The target was an RHS repeat protein from Chloroflexota, possibly a single domain of it.

Target sequence: MRVDVKPLTHWVIYKGYTVRFTRRSPQRTEGVLTTPEGVQVRFTYDASNRIITLPNERIRIDEYGWEVERMPYEPSNDT

Starting nanobody, numbered sequentially along the chain: QVQLQESGGGLVQPGGSLRLSCAASGRTSGINLMSWFRQAPGKEREFVAVANRELGRSFYADSVQGRFTVSRDDAKNTVYLQMNSLKPEDTAVYYCAIEQRLTRYKNRIYWGQGTQVTVSS

Predicted structure:
């Protein structure tokens, strides 16, 4: 199974980010984004629903990499 | 609602230049990304260039880097694409696309109808 990361790649360009991939699997891509300001942020990308998960939010993108929706996100509390 | 009107397409010889324009009208507040895509016959629509208002920076597809320049005039809500050193492989319908922020959480994407660029002897 192939992971279609083309929408993510376009989104990265539009935002002026750079990206380093740390893990790729059939439906999930993981890595580190570097913002235009030089800030590094971990992310995951789920190609099945085109959701980018950041520490404090999720972003849904369309097939061309345009942001359609931003959603607040808090990781599970495991304590 | 936003309406987009592209102009400036046409027939040009290899090595020539064209300048495309895309004017946004209607409810134009909140426009951030203004961009160009293109679609050649039998191919998928592909990204060409984007001007990001919030960053004040522009980004390009590798295939056009150094030959094309995107710019914008925010007072006129207009994006331009200056295309230099044109090649036959640049032949395509060129589409304007914009991102309008509706809220902090939602955007709306608008596409123009396209303008034909043909690079041929």
């Amino acid at each position: 199974m192939r992971v279609d990361v083309k929408p993510l790649t376009h989104w990265v360009i539009y935002k002026g980010y750079t990206v380093r991939f740390t893990r790729r699997s059939p439906q999930r891509t993981e890595g580190v984004l570097t913002t235009p300001e030089g800030v590094q942020v971990r992310f995951t990308y789920d190609a099945s629903n085109r959701i980018i998960t950041l520490p404090n939010e999720r972003i849904r993108i369309d097939e061309y990499g345009w942001e359609v929706e931003r959603m607040p996100y808090e990781p599970s509390n495991d304590t | 609602q936003v309406q987009l009107q592209e102009s400036g397409g046409g027939l040009v010889q290899p090595g020539g230049s064209l300048r495309l324009s895309c004017a946004a009208s209607g409810r134009t507040s909140g426009i951030n990304l203004m961009s160009w895509f293109r679609q050649a016959p039998g191919k998928e629509r592909e990204f060409v260039a984007v001007a990001n208002r919030e960053l004040g920076r522009s980004f390009y597809a590798d295939s056009v880097q150094g030959r094309f320049t995107v710019s914008r005039d925010d007072a006129k809500n207009t994006v331009y694409l200056q295309m230099n050193s044109l090649k036959p492989e640049d032949t395509a319908v060129y589409y304007c696309a914009i991102e309008q922020r509706l809220t902090r959480y939602k955007n709306r994407i608008y596409w123009g109808q396209g303008t034909q660029v043909t690079v041929s002897s």

All structures and binding changes here were predicted by computation, and none was confirmed by measurement.

The first candidate combined R57F in the binder's CDR2, where arginine grazed target P36, with I109L in CDR3, where isoleucine packed on target W66. Think of this pair as a predicted downgrade to binding. L109 still met W66, but F57 only brushed target I13, Y14 and G16, and binder F59 lost G16. The added ring may have disturbed its neighbor. The starting design remained the template.

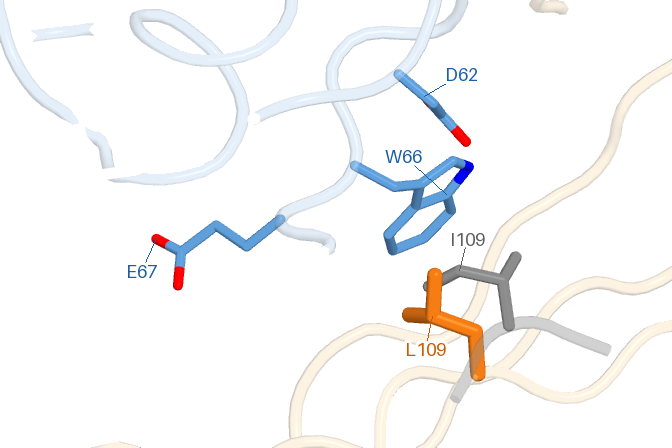
I109L near target D62, W66 and E67, with the old side chain gray, the new one orange and target residues blue. These views use one predicted model apiece and draw its polar contacts as dashes; only those that persist from model to model count as bonds in the text.

Next, L33V in CDR1 and L55A in CDR2 shortened leucines resting on target W66 and P36, respectively. Once they were introduced, the modelled interaction persisted about unaltered, and the template stayed. V33 reached target Y14 as well as W66, and A55 lay against target G16. New salt bridges formed elsewhere, but lost packing and a lost backbone hydrogen bond to target R70 may have offset them.

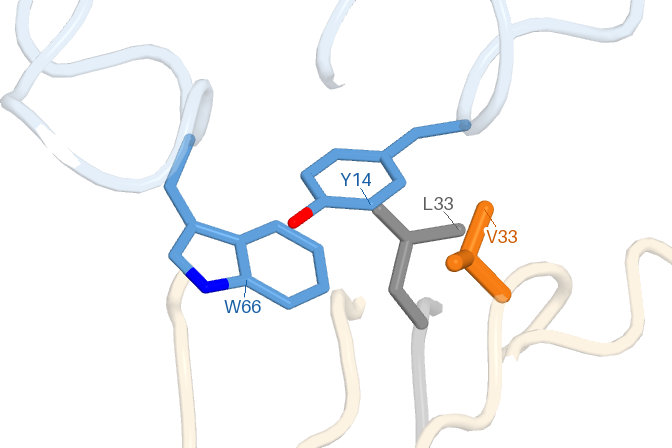
L33V beside target Y14 and W66.

S35G in CDR1 came with Y105R and I109L in CDR3. Binder S35 and I109 had touched target W66, while Y105 had packed on target R70 and P72 and bonded backbone to backbone with R70. With these mutations, predicted affinity rose, making this the new template. G35 hardly reached W66, R105 kept the backbone bond and P72, and L109 added target D62. Fresh packing on target Y14, K15 and E69 suggested a better overall fit, though no single mutation could be credited.

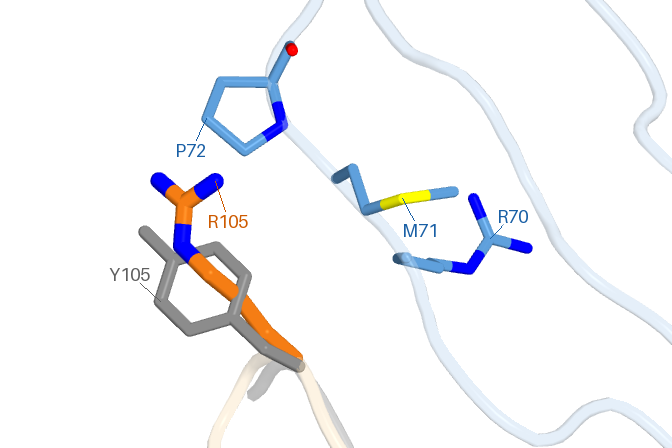
Y105R beside target R70, M71 and P72.

L33H, R105H and L109F placed rings where the binder had touched target Y14 and W66, R70 and P72, and D62 and W66, respectively. Think of the trio as a large predicted downgrade, and it was dropped. No reliable pose emerged, so crowding around W66 was only a possible explanation.

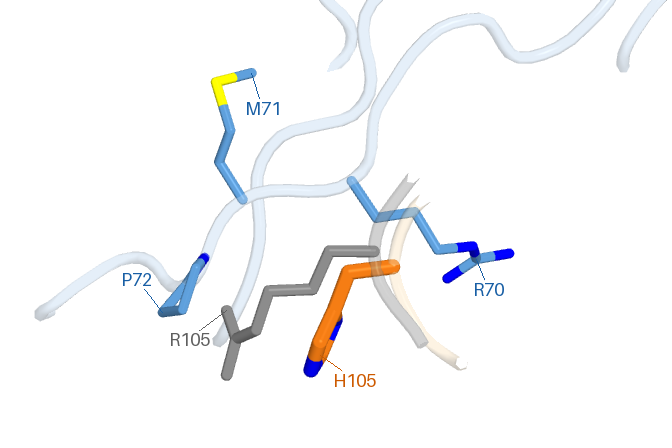
R105H near target R70, M71 and P72.

L33A, A97I and L109I changed three binder residues around target W66, two of them in CDR3. L33 had also touched target Y14, and L109 target D62. Once these were introduced, the modelled interaction strengthened, and the candidate became the template. A33 retained only Y14, while I97 and I109 packed on W66. Binder E99 gained a hydrogen bond to Y14, and binder F37 reached target H10. Shifting hydrophobic bulk from position 33 to 97 plausibly seated the two aromatic rings better.

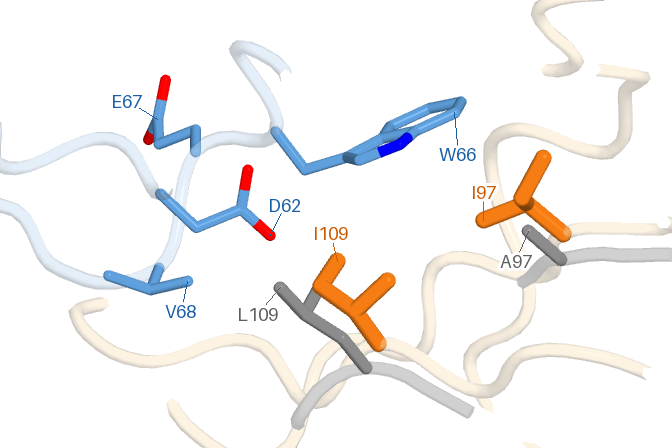
L109I and A97I near target D62, W66, E67 and V68.

L102I and R108K altered CDR3 residues that had no stable contact with the target. With both, predicted affinity stayed about where it was, as did the template. Neither replacement engaged the target, which probably explained their lack of effect.

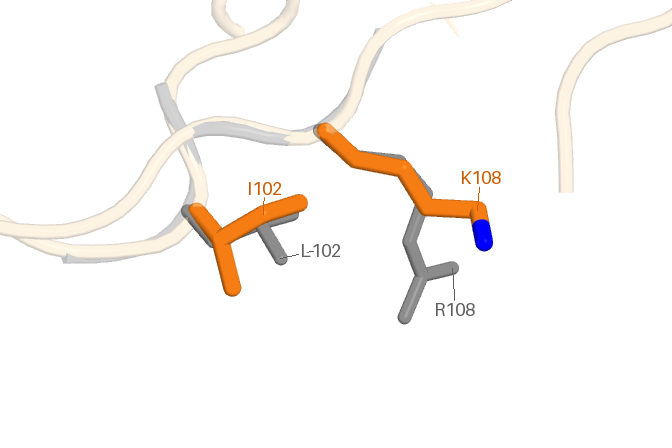
L102I and R108K, with no target residue close enough to draw.

N52Q lengthened a CDR2 asparagine that hydrogen-bonded to the backbone of target Y14, and E99R reversed the charge of the CDR3 glutamate also bonded to Y14. Think of these as a steep downgrade to computed binding, not carried forward. The complex could not be modelled confidently. Both bonds may have failed, and arginine could have been repelled by target K15.

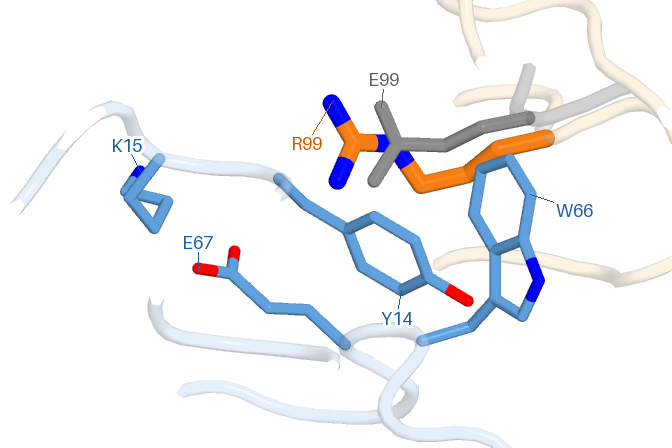
E99R near target Y14, K15, W66 and E67.

The following candidate carried V50A, I97D and N107F. V50 in CDR2 had packed on target Y14 and W66, I97 on W66, and N107 in CDR3 had bonded to the backbone of target E67 and V68. Once they were introduced, the predicted interaction weakened sharply, and the template stood. There was no dependable pose to inspect, but burying a charge against tryptophan is usually costly, and a phenylalanine side chain cannot supply asparagine's hydrogen bond.

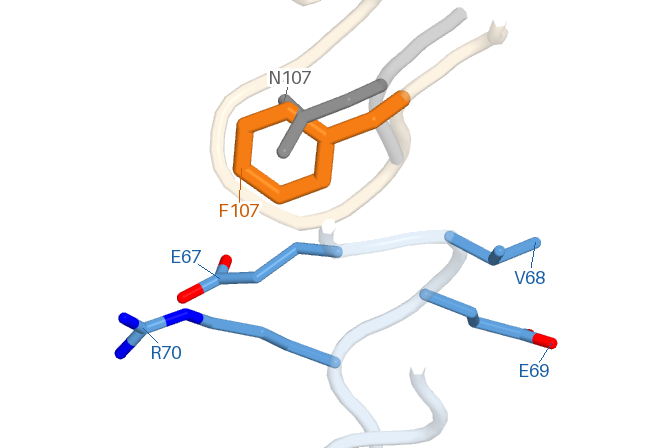
N107F near target E67, V68, E69 and R70.

L55D, E99Y and K106Y replaced binder residues touching target K15, Y14 and E69, respectively. With them, predicted affinity fell steeply, and they were discarded. The pose was too uncertain to reveal why, although the mutations removed both the carboxylate bonded to Y14 and a positive charge beside acidic E69.

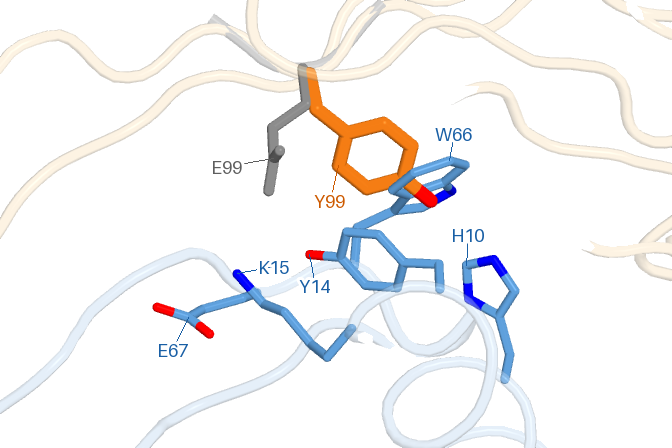
E99Y laid onto the template's pose, near target H10, Y14, K15, W66 and E67.

V50I enlarged the CDR2 valine lying on target Y14 and W66, while N52S shortened the asparagine bonded to the Y14 backbone. Think of this combination as a major predicted downgrade that left the template in place. I50 kept both partners, but S52 made no lasting contact, and binder A33 and F59 slipped off Y14. Serine was probably too short for the bond, though the bulkier isoleucine may have contributed.

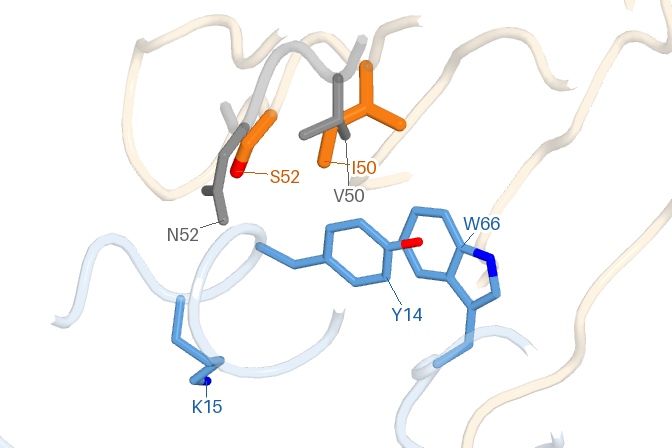
V50I and N52S near target Y14, K15 and W66.

L55V, E99D and N107D changed the binder's contacts with target K15, Y14, and the E67 and V68 backbone, respectively. Once they were introduced, the computed interaction weakened greatly, so none was kept. V55 only skimmed K15, and D99 lost Y14. D107 retained V68 and formed a salt bridge with target R70, but lost the E67 bond, presumably because aspartate cannot donate one. The new charge pair apparently could not repay these losses.

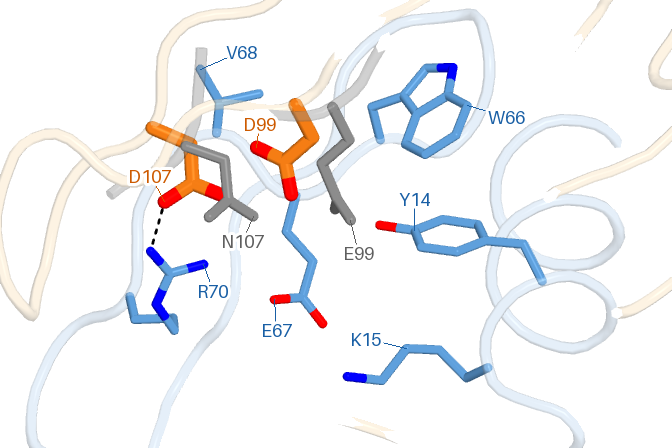
N107D and E99D near target Y14, K15, W66, E67, V68 and R70.

A33K lengthened the CDR1 alanine on target Y14, and R105Y restored tyrosine where arginine had touched target R70 and P72. With this pair, predicted affinity dropped a long way, and the template held. Y105 kept the backbone bond, and K33 packed on target Y14 and W66. However, binder E99 lost Y14 and sat near the like charge of target E67, suggesting that lysine had displaced it.

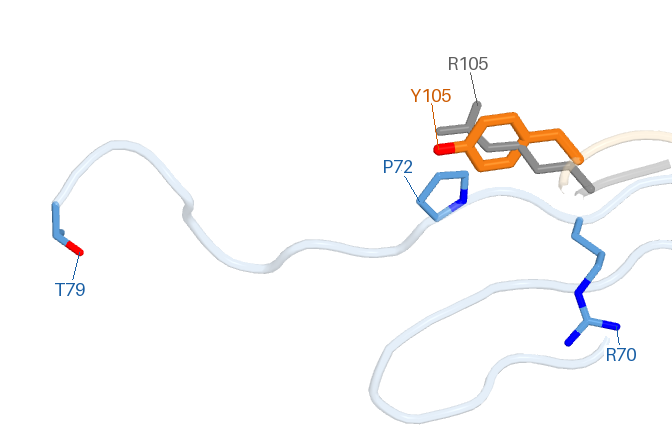
R105Y near target R70, P72 and T79.

F59L, I97T and K106R followed. F59 in CDR2 had covered target I13, Y14 and G16, I97 had met target W66, and K106 target E69. Think of the set as roughly neutral for predicted binding, leaving the template unchanged. L59 gave up G16, T97 packed on and hydrogen-bonded to W66, and R106 formed a salt bridge with E69. Polar gains may have balanced lost packing.

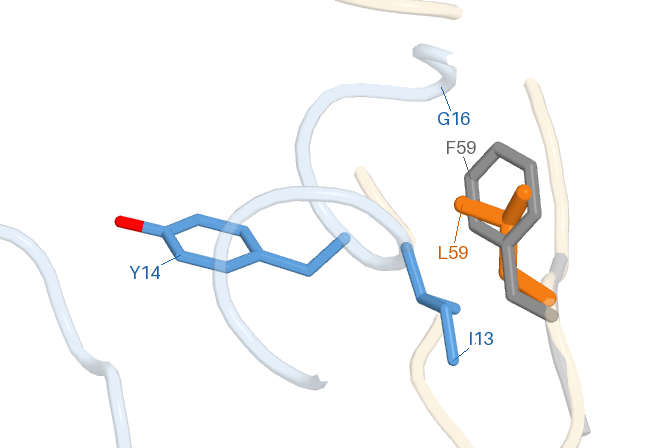
F59L beside target I13, Y14 and G16.

A33V and V50M enlarged two binder residues on target Y14, of which V50 also touched target W66. Once both were introduced, the modelled interaction weakened markedly, and they were set aside. V33 moved to W66, M50 held only Y14, and binder E99 lost its hydrogen bond. Valine had been tolerated at 33 earlier, so methionine or the combined bulk alongside I97 was the likelier problem.

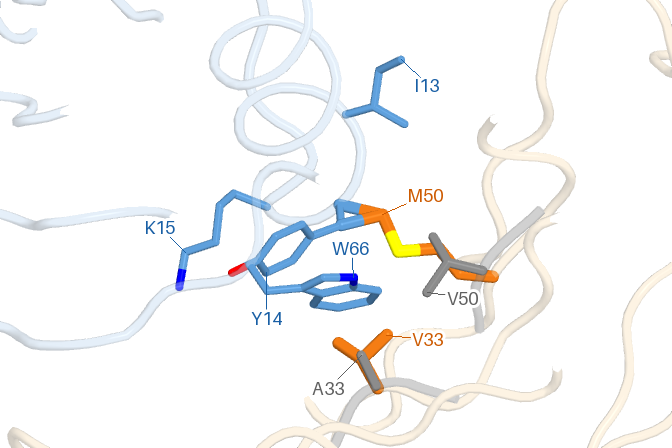
V50M and A33V near target I13, Y14, K15 and W66.

G35S in CDR1 and L102I in CDR3 changed two residues lacking steady target contacts. With these, predicted affinity rose, giving a new template. The restored S35 packed on target W66, as did binder A33 and E99, although V50 let go of it. Binder E44 formed a salt bridge with target K6. Because I102 still touched nothing consistently, serine filling space beside W66 seemed the likelier cause, though it was never tested alone.

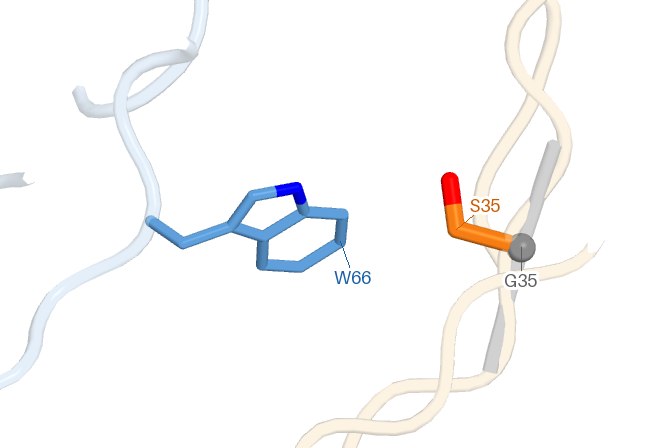
G35S beside target W66.

N52D and N107T replaced the binder asparagines bonded to the target backbone at Y14 and at E67 and V68. Think of them as a severe predicted downgrade, and neither was kept. No trustworthy pose was found. Aspartate lacks the amide's hydrogen donor and threonine has less reach, so both anchors may have been compromised.

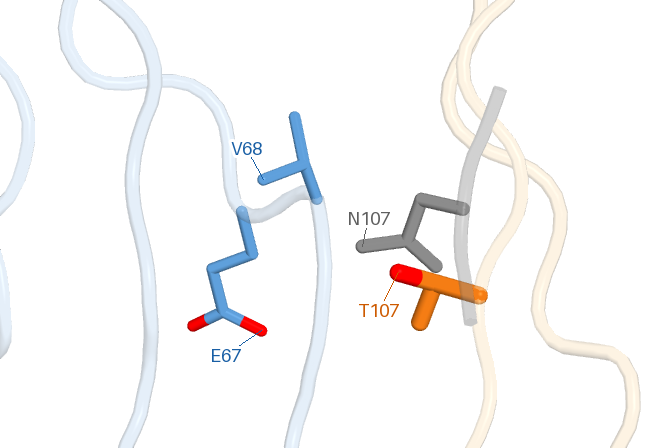
N107T near target E67 and V68.

The best design overall was the template that took up G35S and L102I. It differed from the start by L33A, A97I, L102I and Y105R, and was predicted to bind far better, with a confidently modelled interface.

Final sequence: QVQLQESGGGLVQPGGSLRLSCAASGRTSGINAMSWFRQAPGKEREFVAVANRELGRSFYADSVQGRFTVSRDDAKNTVYLQMNSLKPEDTAVYYCIIEQRITRRKNRIYWGQGTQVTVSS

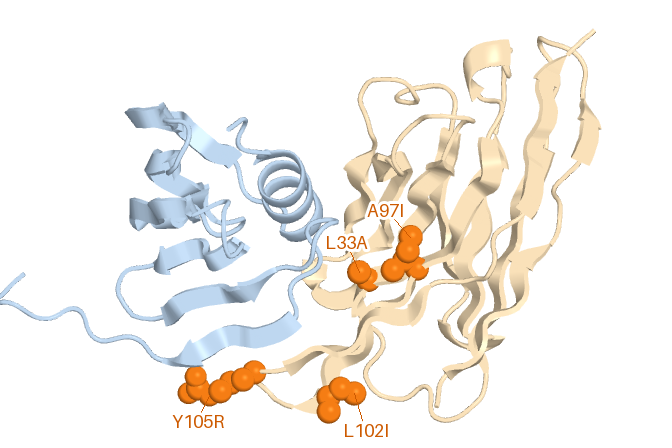
The final complex, with the target pale blue, the binder pale orange and side chains that differ from the start as orange spheres.

Against this target, the predictions favored a close fit around its Y14 and W66, using small binder residues at 33 and 35, valine at 50, and branched, uncharged side chains at 97 and 109. Binder framework residues F37, R45 and W111 covered target Y64, while F47 and F59 covered target I13. The favored polar anchors were binder N52 and E99 on target Y14, and binder N107 and the backbone of R105 along the target strand around V68 and R70. Every candidate that altered 52, 99 or 107 was predicted to bind far worse, although each carried several mutations. The predictions also argued against extra bulk at 50, long or ring-shaped side chains at 33, a charge at 97, and trading hydrogen bonds and packing for a new salt bridge.